Designing a minibinder against the chaperone PqqD

How can a small helical protein hold on to a surface of loops and short strands, where aromatic and aliphatic side chains lie among arginines, acidic groups and exposed backbone? Nonpolar groups need covering, while any polar group buried along with them needs a partner to replace water. That was the problem posed by this site on the pyrroloquinoline quinone biosynthesis peptide chaperone PqqD from a Hydrogenedentes bacterium. Nothing was measured in a lab: the structures were computed, and each effect was judged by how a prediction model rated the interface.

Target: MQPAMVATRRALLPLRIPHARGSEQMSTTFQVSRPQLVSFSRYRWDKIREQHQIVYPEGVLVLNETGSHIVKLLDGRSLDDLIKELSEKFDGADVAPDVIEYLEYLFNHGLLRDADANS

Starting binder, 73 residues: SNNLSEAELEKEYMFAFKAMAKSYKGLSKEEKIEKLKELLEVLMEEPGPGPVEVDEKQYKKMVKEFEEFLDNQ

Co-folded model of the target and the binder:
Amino acid sequence: MQPAMVATRRALLPLRIPHARGSEQMSTTFQVSRPQLVSFSRYRWDKIREQHQIVYPEGVLVLNETGSHIVKLLDGRSLDDLIKELSEKFDGADVAPDVIEYLEYLFNHGLLRDADANS
Amino acid sequence: SNNLSEAELEKEYMFAFKAMAKSYKGLSKEEKIEKLKELLEVLMEEPGPGPVEVDEKQYKKMVKEFEEFLDNQ
């Protein structure tokens, strides 16, 4: 794994708050098998604002470029299939960390569910 | 006893209603109802996978139930 310092994809995600927590992070185990949006939320392209959005009861979440690619694929497919399709879109890049981080971001906003939660 | 065979669906409705009432706290009852209608119209146009489908029947039911929810606050 030699090129990790070059061409990182983390610039596609929201910037972290630089002084909130220092460098120490608590380990959390986020897992999801078949990510989907929660009930009463939907992806929408807003033609007027030219924005990718999630519309939900509390309002609208504007999606960045990474988020728009991910959310369009939340149709009940497995996480592995989601990562595979996104990796192909980005020329074989290892997108899994970025995808998982964005899914956790959606989960923390109350916007993510797992279609396999009752297996 | 009250037979709520659709209790899980009502739980989903109530969660959405509570979230909307809290987020739009400064709006009138009528304005909050309009926010729900706007959401439901988007959901009817953009069908997707999920435990709740919104068709015309569900639209009318949810609007009526949200009005009752707001009246009982």

The binder began with helices 1 and 2 facing the target's Phe40 and its Val55 to Glu58 stretch. The loop after helix 2 ran past target Arg42, and Met62 in helix 3 also reached Phe40. All mutations were in the binder, and each variant was built on and compared with the incumbent, the best design up to that point.

1. Glu12→Asp greatly reduced predicted binding. In helix 1, Glu12 had hydrogen-bonded to target Ser39. Aspartate keeps the charge but is one methylene shorter, so reach may have mattered in this particular background. The variant could not be placed on the target with confidence, which left that idea untested.

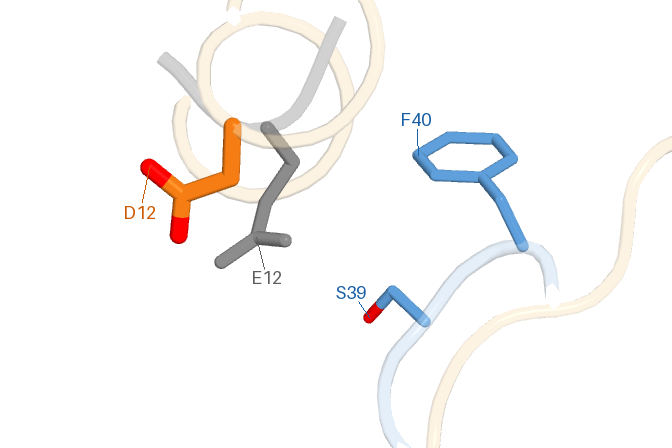
Glu12→Asp overlaid on the earlier pose near target Ser39 and Phe40, with the old side chain gray, the new one orange and target residues blue. Only one of the repeated predictions is pictured each time, with dashes for its possible hydrogen bonds; some don't hold up in repeat predictions, and the text doesn't count them.

2. Ser23→Asn + Val52→Leu brought a large predicted loss. Ser23 in helix 1 had rested against target Glu58, and Val52 in the loop against target Phe40. Both replacements are bigger and might have crowded their neighbors, but no reliable binding arrangement emerged, and the blame could not be divided.

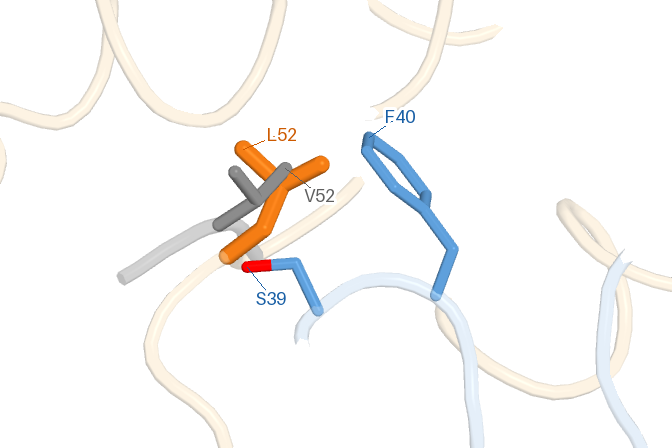
Val52→Leu overlaid on the earlier pose, beside target Ser39 and Phe40.

3. With Glu12→Asp + Leu43→Phe, the modelled interface deteriorated severely, leaving no trustworthy pose. Leu43 in helix 2 had nestled against target Phe40, Ser41 and Arg42, where a rigid ring might fit poorly. However, Asp12 alone had already caused a large loss, so this said little about phenylalanine.

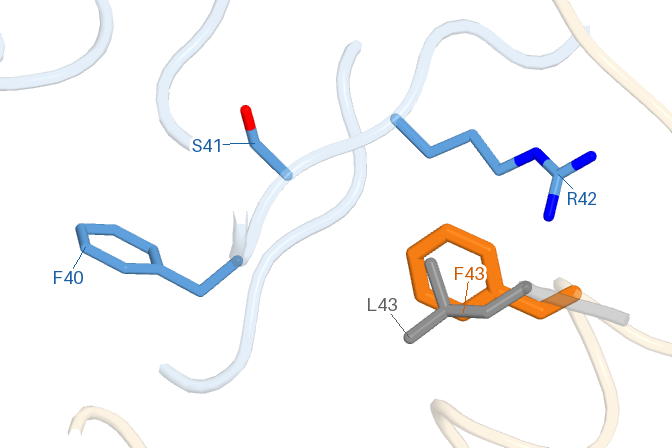
Leu43→Phe with target Phe40, Ser41 and Arg42.

4. Gly48→Trp + Val54→Met was predicted to destabilize the complex strongly. Both sat in the loop, where Gly48 had only grazed target Arg42 and Val54 had made no consistent target contact. The model found no convincing placement. Glycine permits backbone angles that other residues resist, so an altered loop shape was one possible cause.

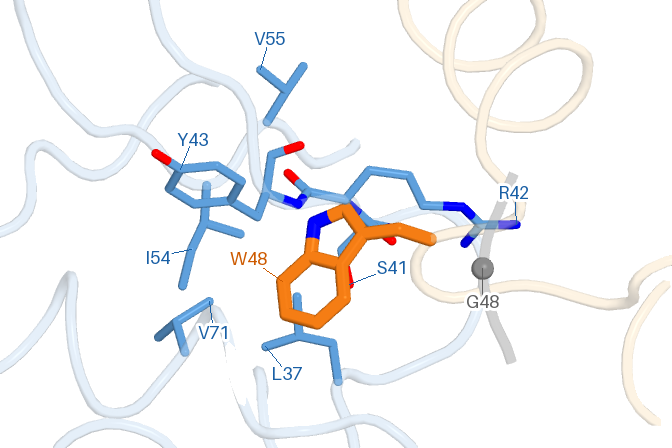
Gly48→Trp overlaid on the earlier pose, among target Leu37, Ser41, Arg42, Tyr43, Ile54, Val55 and Val71.

5. Ala16→Met + Glu46→Asn improved predicted binding and became the incumbent. In helix 1, Ala16 had touched only target Phe40, whereas the longer, flexible methionine also reached target Pro57. In the loop, Asn46 kept the hydrogen bond from its backbone to target Arg42. Elsewhere, binder Glu12 settled against Phe40 and binder Tyr24 gained a hydrogen bond to the Pro57 backbone. Fuller nonpolar coverage was a plausible explanation, though neither mutation was tested alone.

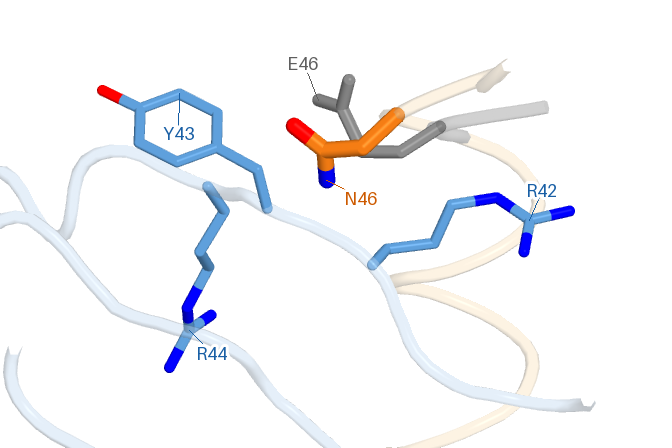
Glu46→Asn with target Arg42, Tyr43 and Arg44.

6. Gly48→Gln + Gly50→Leu was predicted to bind far worse. These loop glycines had made only glancing contact with target Arg42 and Gln36, respectively, and the variant had no dependable pose. With so little direct contact to lose, their value may have lain in letting the loop bend close to the target.

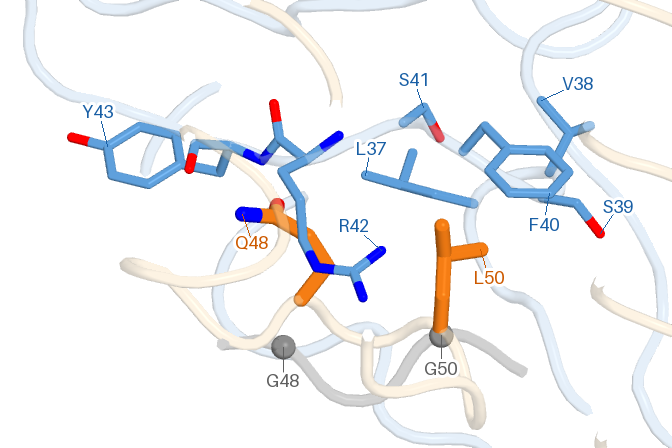
Gly48→Gln and Gly50→Leu overlaid on the earlier pose, along target Leu37 through Tyr43.

7. Leu39→Met + Val52→Glu reduced predicted binding. Met39 in helix 2 kept leucine's contacts with target Val55, Tyr56 and Pro57. Val52 had lain against target Ser39 and Phe40, its backbone hydrogen-bonded to target Arg42. Glu52 still touched Phe40, but now bonded to that residue's backbone and formed a salt bridge with Arg42. The binder shifted, bringing its Tyr24 onto target Glu58 and its Val42 onto Arg42, while its Leu43 left target Ser41 and its Met62 left Phe40. The new interactions apparently did not repay the disturbed packing.

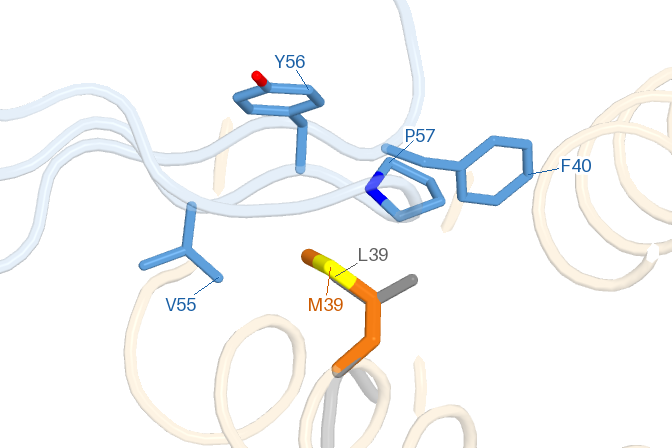
Leu39→Met with target Phe40, Val55, Tyr56 and Pro57.

8. For Tyr24→Val + Gly48→Ile, the predicted loss was large, and the binder adopted a different pose. Tyr24 in helix 1 had hydrogen-bonded to the backbone of target Pro57. Valine, short and lacking a hydroxyl, hardly reached that residue. Ile48 lost even glycine's faint contact with target Arg42. Either the missing bond or a stiffer loop could have been responsible.

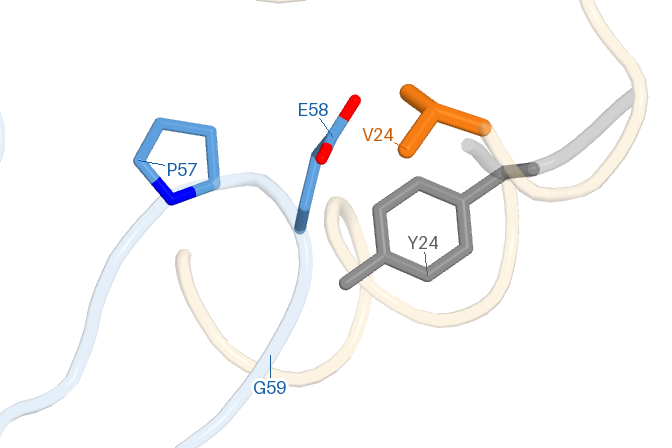
Tyr24→Val with target Pro57, Glu58 and Gly59.

9. Tyr13→Lys was predicted to stabilize the complex, and it was carried forward. Like the tyrosine, this helix 1 lysine lay against target Phe40, presumably through the hydrocarbon part of its side chain. Binder Leu43 gained a hydrogen bond from its backbone to target Arg42, while binder Glu12 lost contact with Phe40. A ring was evidently unnecessary here, and the slimmer side chain may have let the binder seat more comfortably.

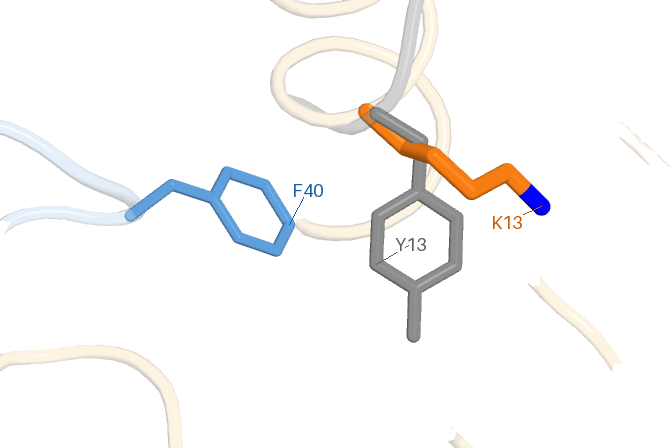
Tyr13→Lys beside target Phe40, with the old binder overlaid on the new pose.

10. Pro47→Val + Glu53→Asp left predicted binding essentially unchanged, so the incumbent stayed. Both original loop residues had merely brushed target Arg42. Val47 now touched target Tyr43, and Asp53 formed a salt bridge with Arg42, which also gained contacts with binder Val42 and the Gly48 backbone. Binder Asn46 traded its backbone bond to Arg42 for a side-chain one and left target Arg44, and binder Glu12 lost its bond to target Ser39. Gains and losses seemed to cancel.

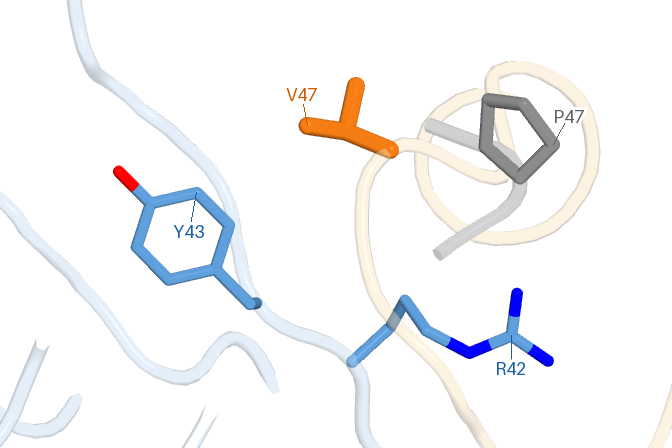
Pro47→Val with target Arg42 and Tyr43.

11. Glu12→Asp + Pro51→Val gave a predicted gain and became the new incumbent. Asp12 preserved both the hydrogen bond and the close contact with target Ser39. In the loop, Pro51 had lain against target Val38 and Ser39, whereas Val51 lay against target Gln36. Removing proline's ring may have let the loop settle differently. The aspartate that had been so costly in variant 1 was therefore acceptable here, although Val51 and the mutations adopted in between could each have made the difference.

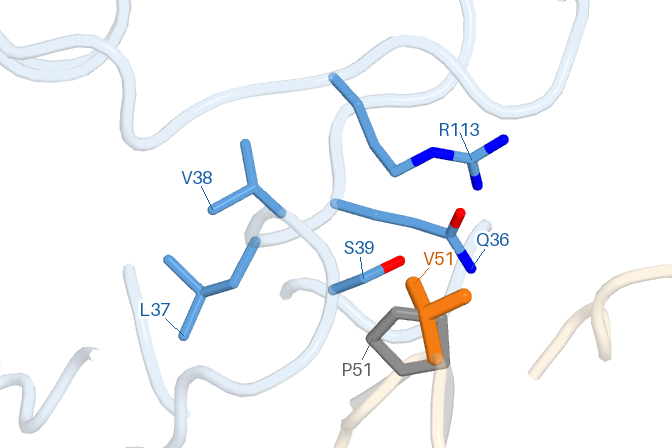
Pro51→Val with target Gln36, Leu37, Val38, Ser39 and Arg113.

12. The modelled interface deteriorated sharply with Leu43→Tyr + Glu53→His. Tyr43 still touched target Phe40, Ser41 and Arg42, but exchanged leucine's backbone bond to Arg42 for a hydrogen bond to the Phe40 backbone. Glu53 formed a salt bridge with Arg42 in this incumbent, and the largely neutral histidine scarcely touched it. The loop picked up contacts with target Ser39, Arg42 and Arg113, yet helix 1 lost its links from Glu8 to target Ser119, Leu9 to Phe40, and Tyr24 to the target Glu58 backbone. Added bulk, lost charge or both may have unseated it.

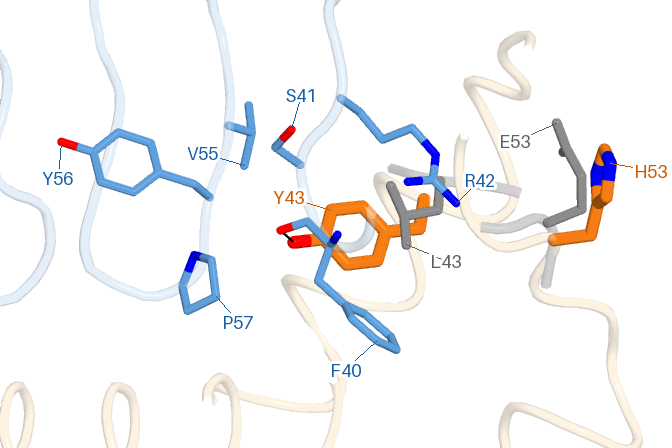
Leu43→Tyr and Glu53→His with target Phe40, Ser41, Arg42, Val55, Tyr56 and Pro57.

13. Asp12→Arg was predicted to bind much worse. Arginine still hydrogen-bonded to target Ser39, but it put a positive charge close to target Arg113. Binder Glu8 lost its bond to target Ser119, and binder Leu9 and Lys13 both came off target Phe40. Charge repulsion, perhaps aided by the extra length, was the likely cause.

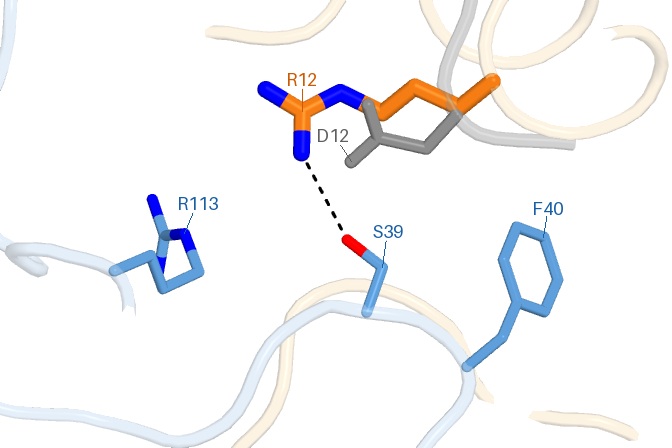
Asp12→Arg with target Ser39, Phe40 and Arg113.

14. Ala19→Pro produced a large predicted loss. Proline touched target Glu58 just as alanine had, but it lacks the amide hydrogen that a helix needs and probably distorted helix 1. Consistent with that, the losses appeared further along the helix: Glu8 parted from target Ser119, and Leu9 and Lys13 from target Phe40. New contacts from binder Asp12 to Phe40 and binder Val51 to target Arg42 did not compensate.

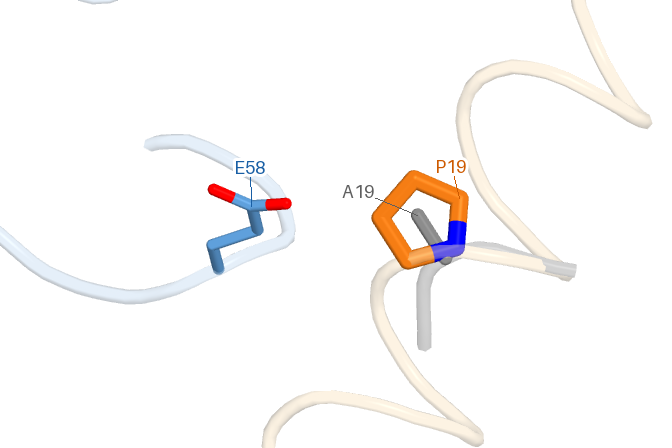
Ala19→Pro beside target Glu58.

15. Predicted binding fell steeply with Ala19→Gln + Leu39→Ala, and the binder's position became uncertain. Ala19 had sat against target Glu58, while Leu39 had covered target Val55, Tyr56 and Pro57. Cutting leucine back to a methyl group would be expected to leave a gap over that nonpolar patch, though crowding by glutamine could also have contributed.

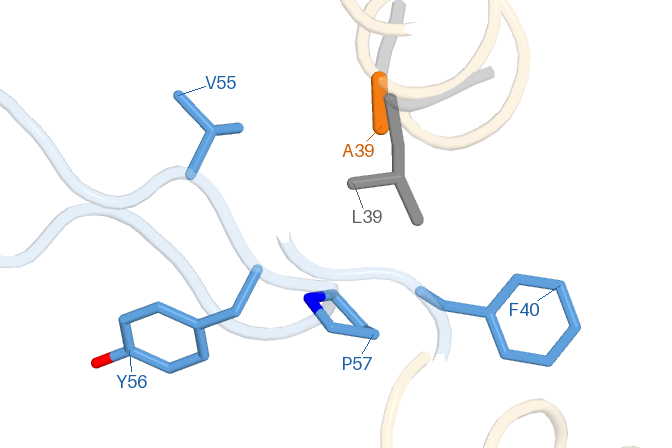
Leu39→Ala overlaid on the earlier pose, with target Phe40, Val55, Tyr56 and Pro57.

16. Leu4→Ile + Leu43→Met made no real difference to predicted binding and was not kept. Near the N-terminus, Leu4 had skimmed target Ser39 and Arg113, and Ile4 skimmed only Ser39. Met43 gave up target Ser41 but retained target Phe40, Arg42 and the backbone bond to Arg42. Binder Glu8 gained a salt bridge with Arg113, and binder Asp12 touched Phe40. A flexible aliphatic side chain thus seemed an adequate substitute at position 43.

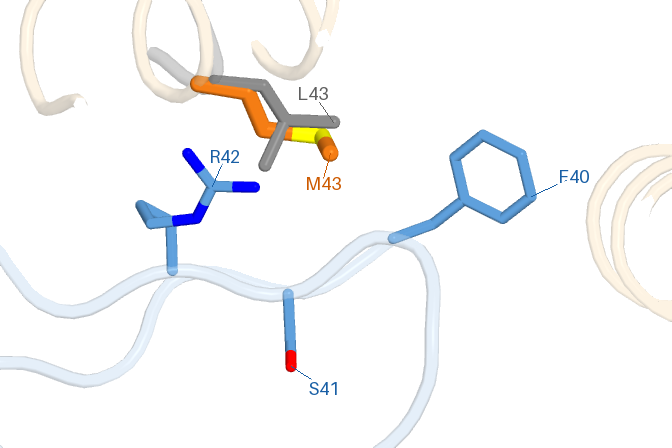
Leu43→Met with target Phe40, Ser41 and Arg42.

17. With Leu4→Tyr, predicted binding was about the same, and the incumbent stood. Tyrosine replaced leucine's marginal contacts with a hydrogen bond to target Ser39. Such a bond at the rim probably gains little, since water can satisfy the same groups.

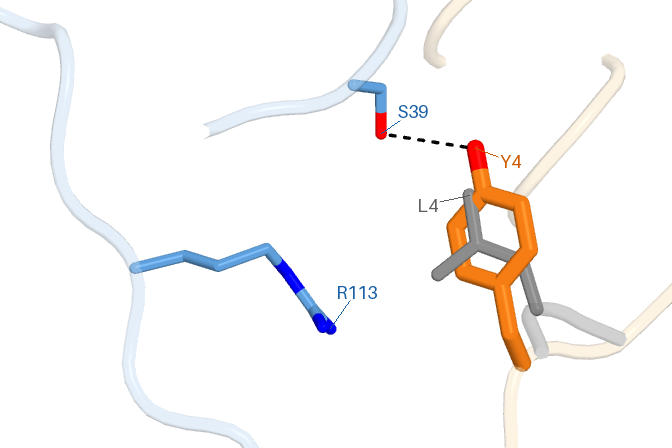
Leu4→Tyr with target Ser39 and Arg113.

The best design overall was variant 11, which carried Glu12→Asp + Tyr13→Lys + Ala16→Met + Glu46→Asn + Pro51→Val. It had a confidently modelled interface and was predicted to bind far better than the starting design.

Final binder: SNNLSEAELEKDKMFMFKAMAKSYKGLSKEEKIEKLKELLEVLMENPGPGVVEVDEKQYKKMVKEFEEFLDNQ

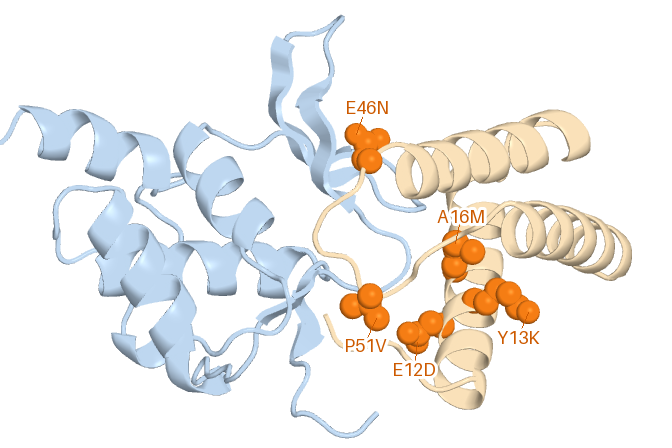
The final complex, with the target pale blue, the binder pale orange and side chains that differ from the start shown as orange spheres.

The predictions favored a binder that surrounded target Phe40 with aliphatic groups, supplied by Leu9, Lys13, Met16, Leu43, Val52 and Met62. Lysine outperformed tyrosine at position 13, and position 43 accepted leucine or methionine. The target's Val55 to Pro57 patch was covered by binder Met16, Met20, Leu39 and Val42. Beside it, the small Ala19 and Ser23 met target Glu58, and Tyr24 bonded to the backbone of Pro57 and Glu58.

On the polar side, the favored design offered target Arg42 backbone hydrogen bonds from binder positions 43, 46 and 52, plus the carboxylate of Glu53. It placed an acidic residue at position 12 by target Ser39, with the preferred length apparently depending on context, and Glu8 by target Ser119.

The clearest things to avoid, according to the predictions, were arginine at binder position 12 and proline at 19. Replacing Gly48 or Gly50, putting a ring at 43, shrinking Leu39 or Tyr24, and enlarging Val52 also accompanied losses, but only in paired mutations, so those warnings are less certain. Extra hydrogen bonds and salt bridges were not enough on their own: the modelled gains came with the Phe40 packing and the overall pose preserved.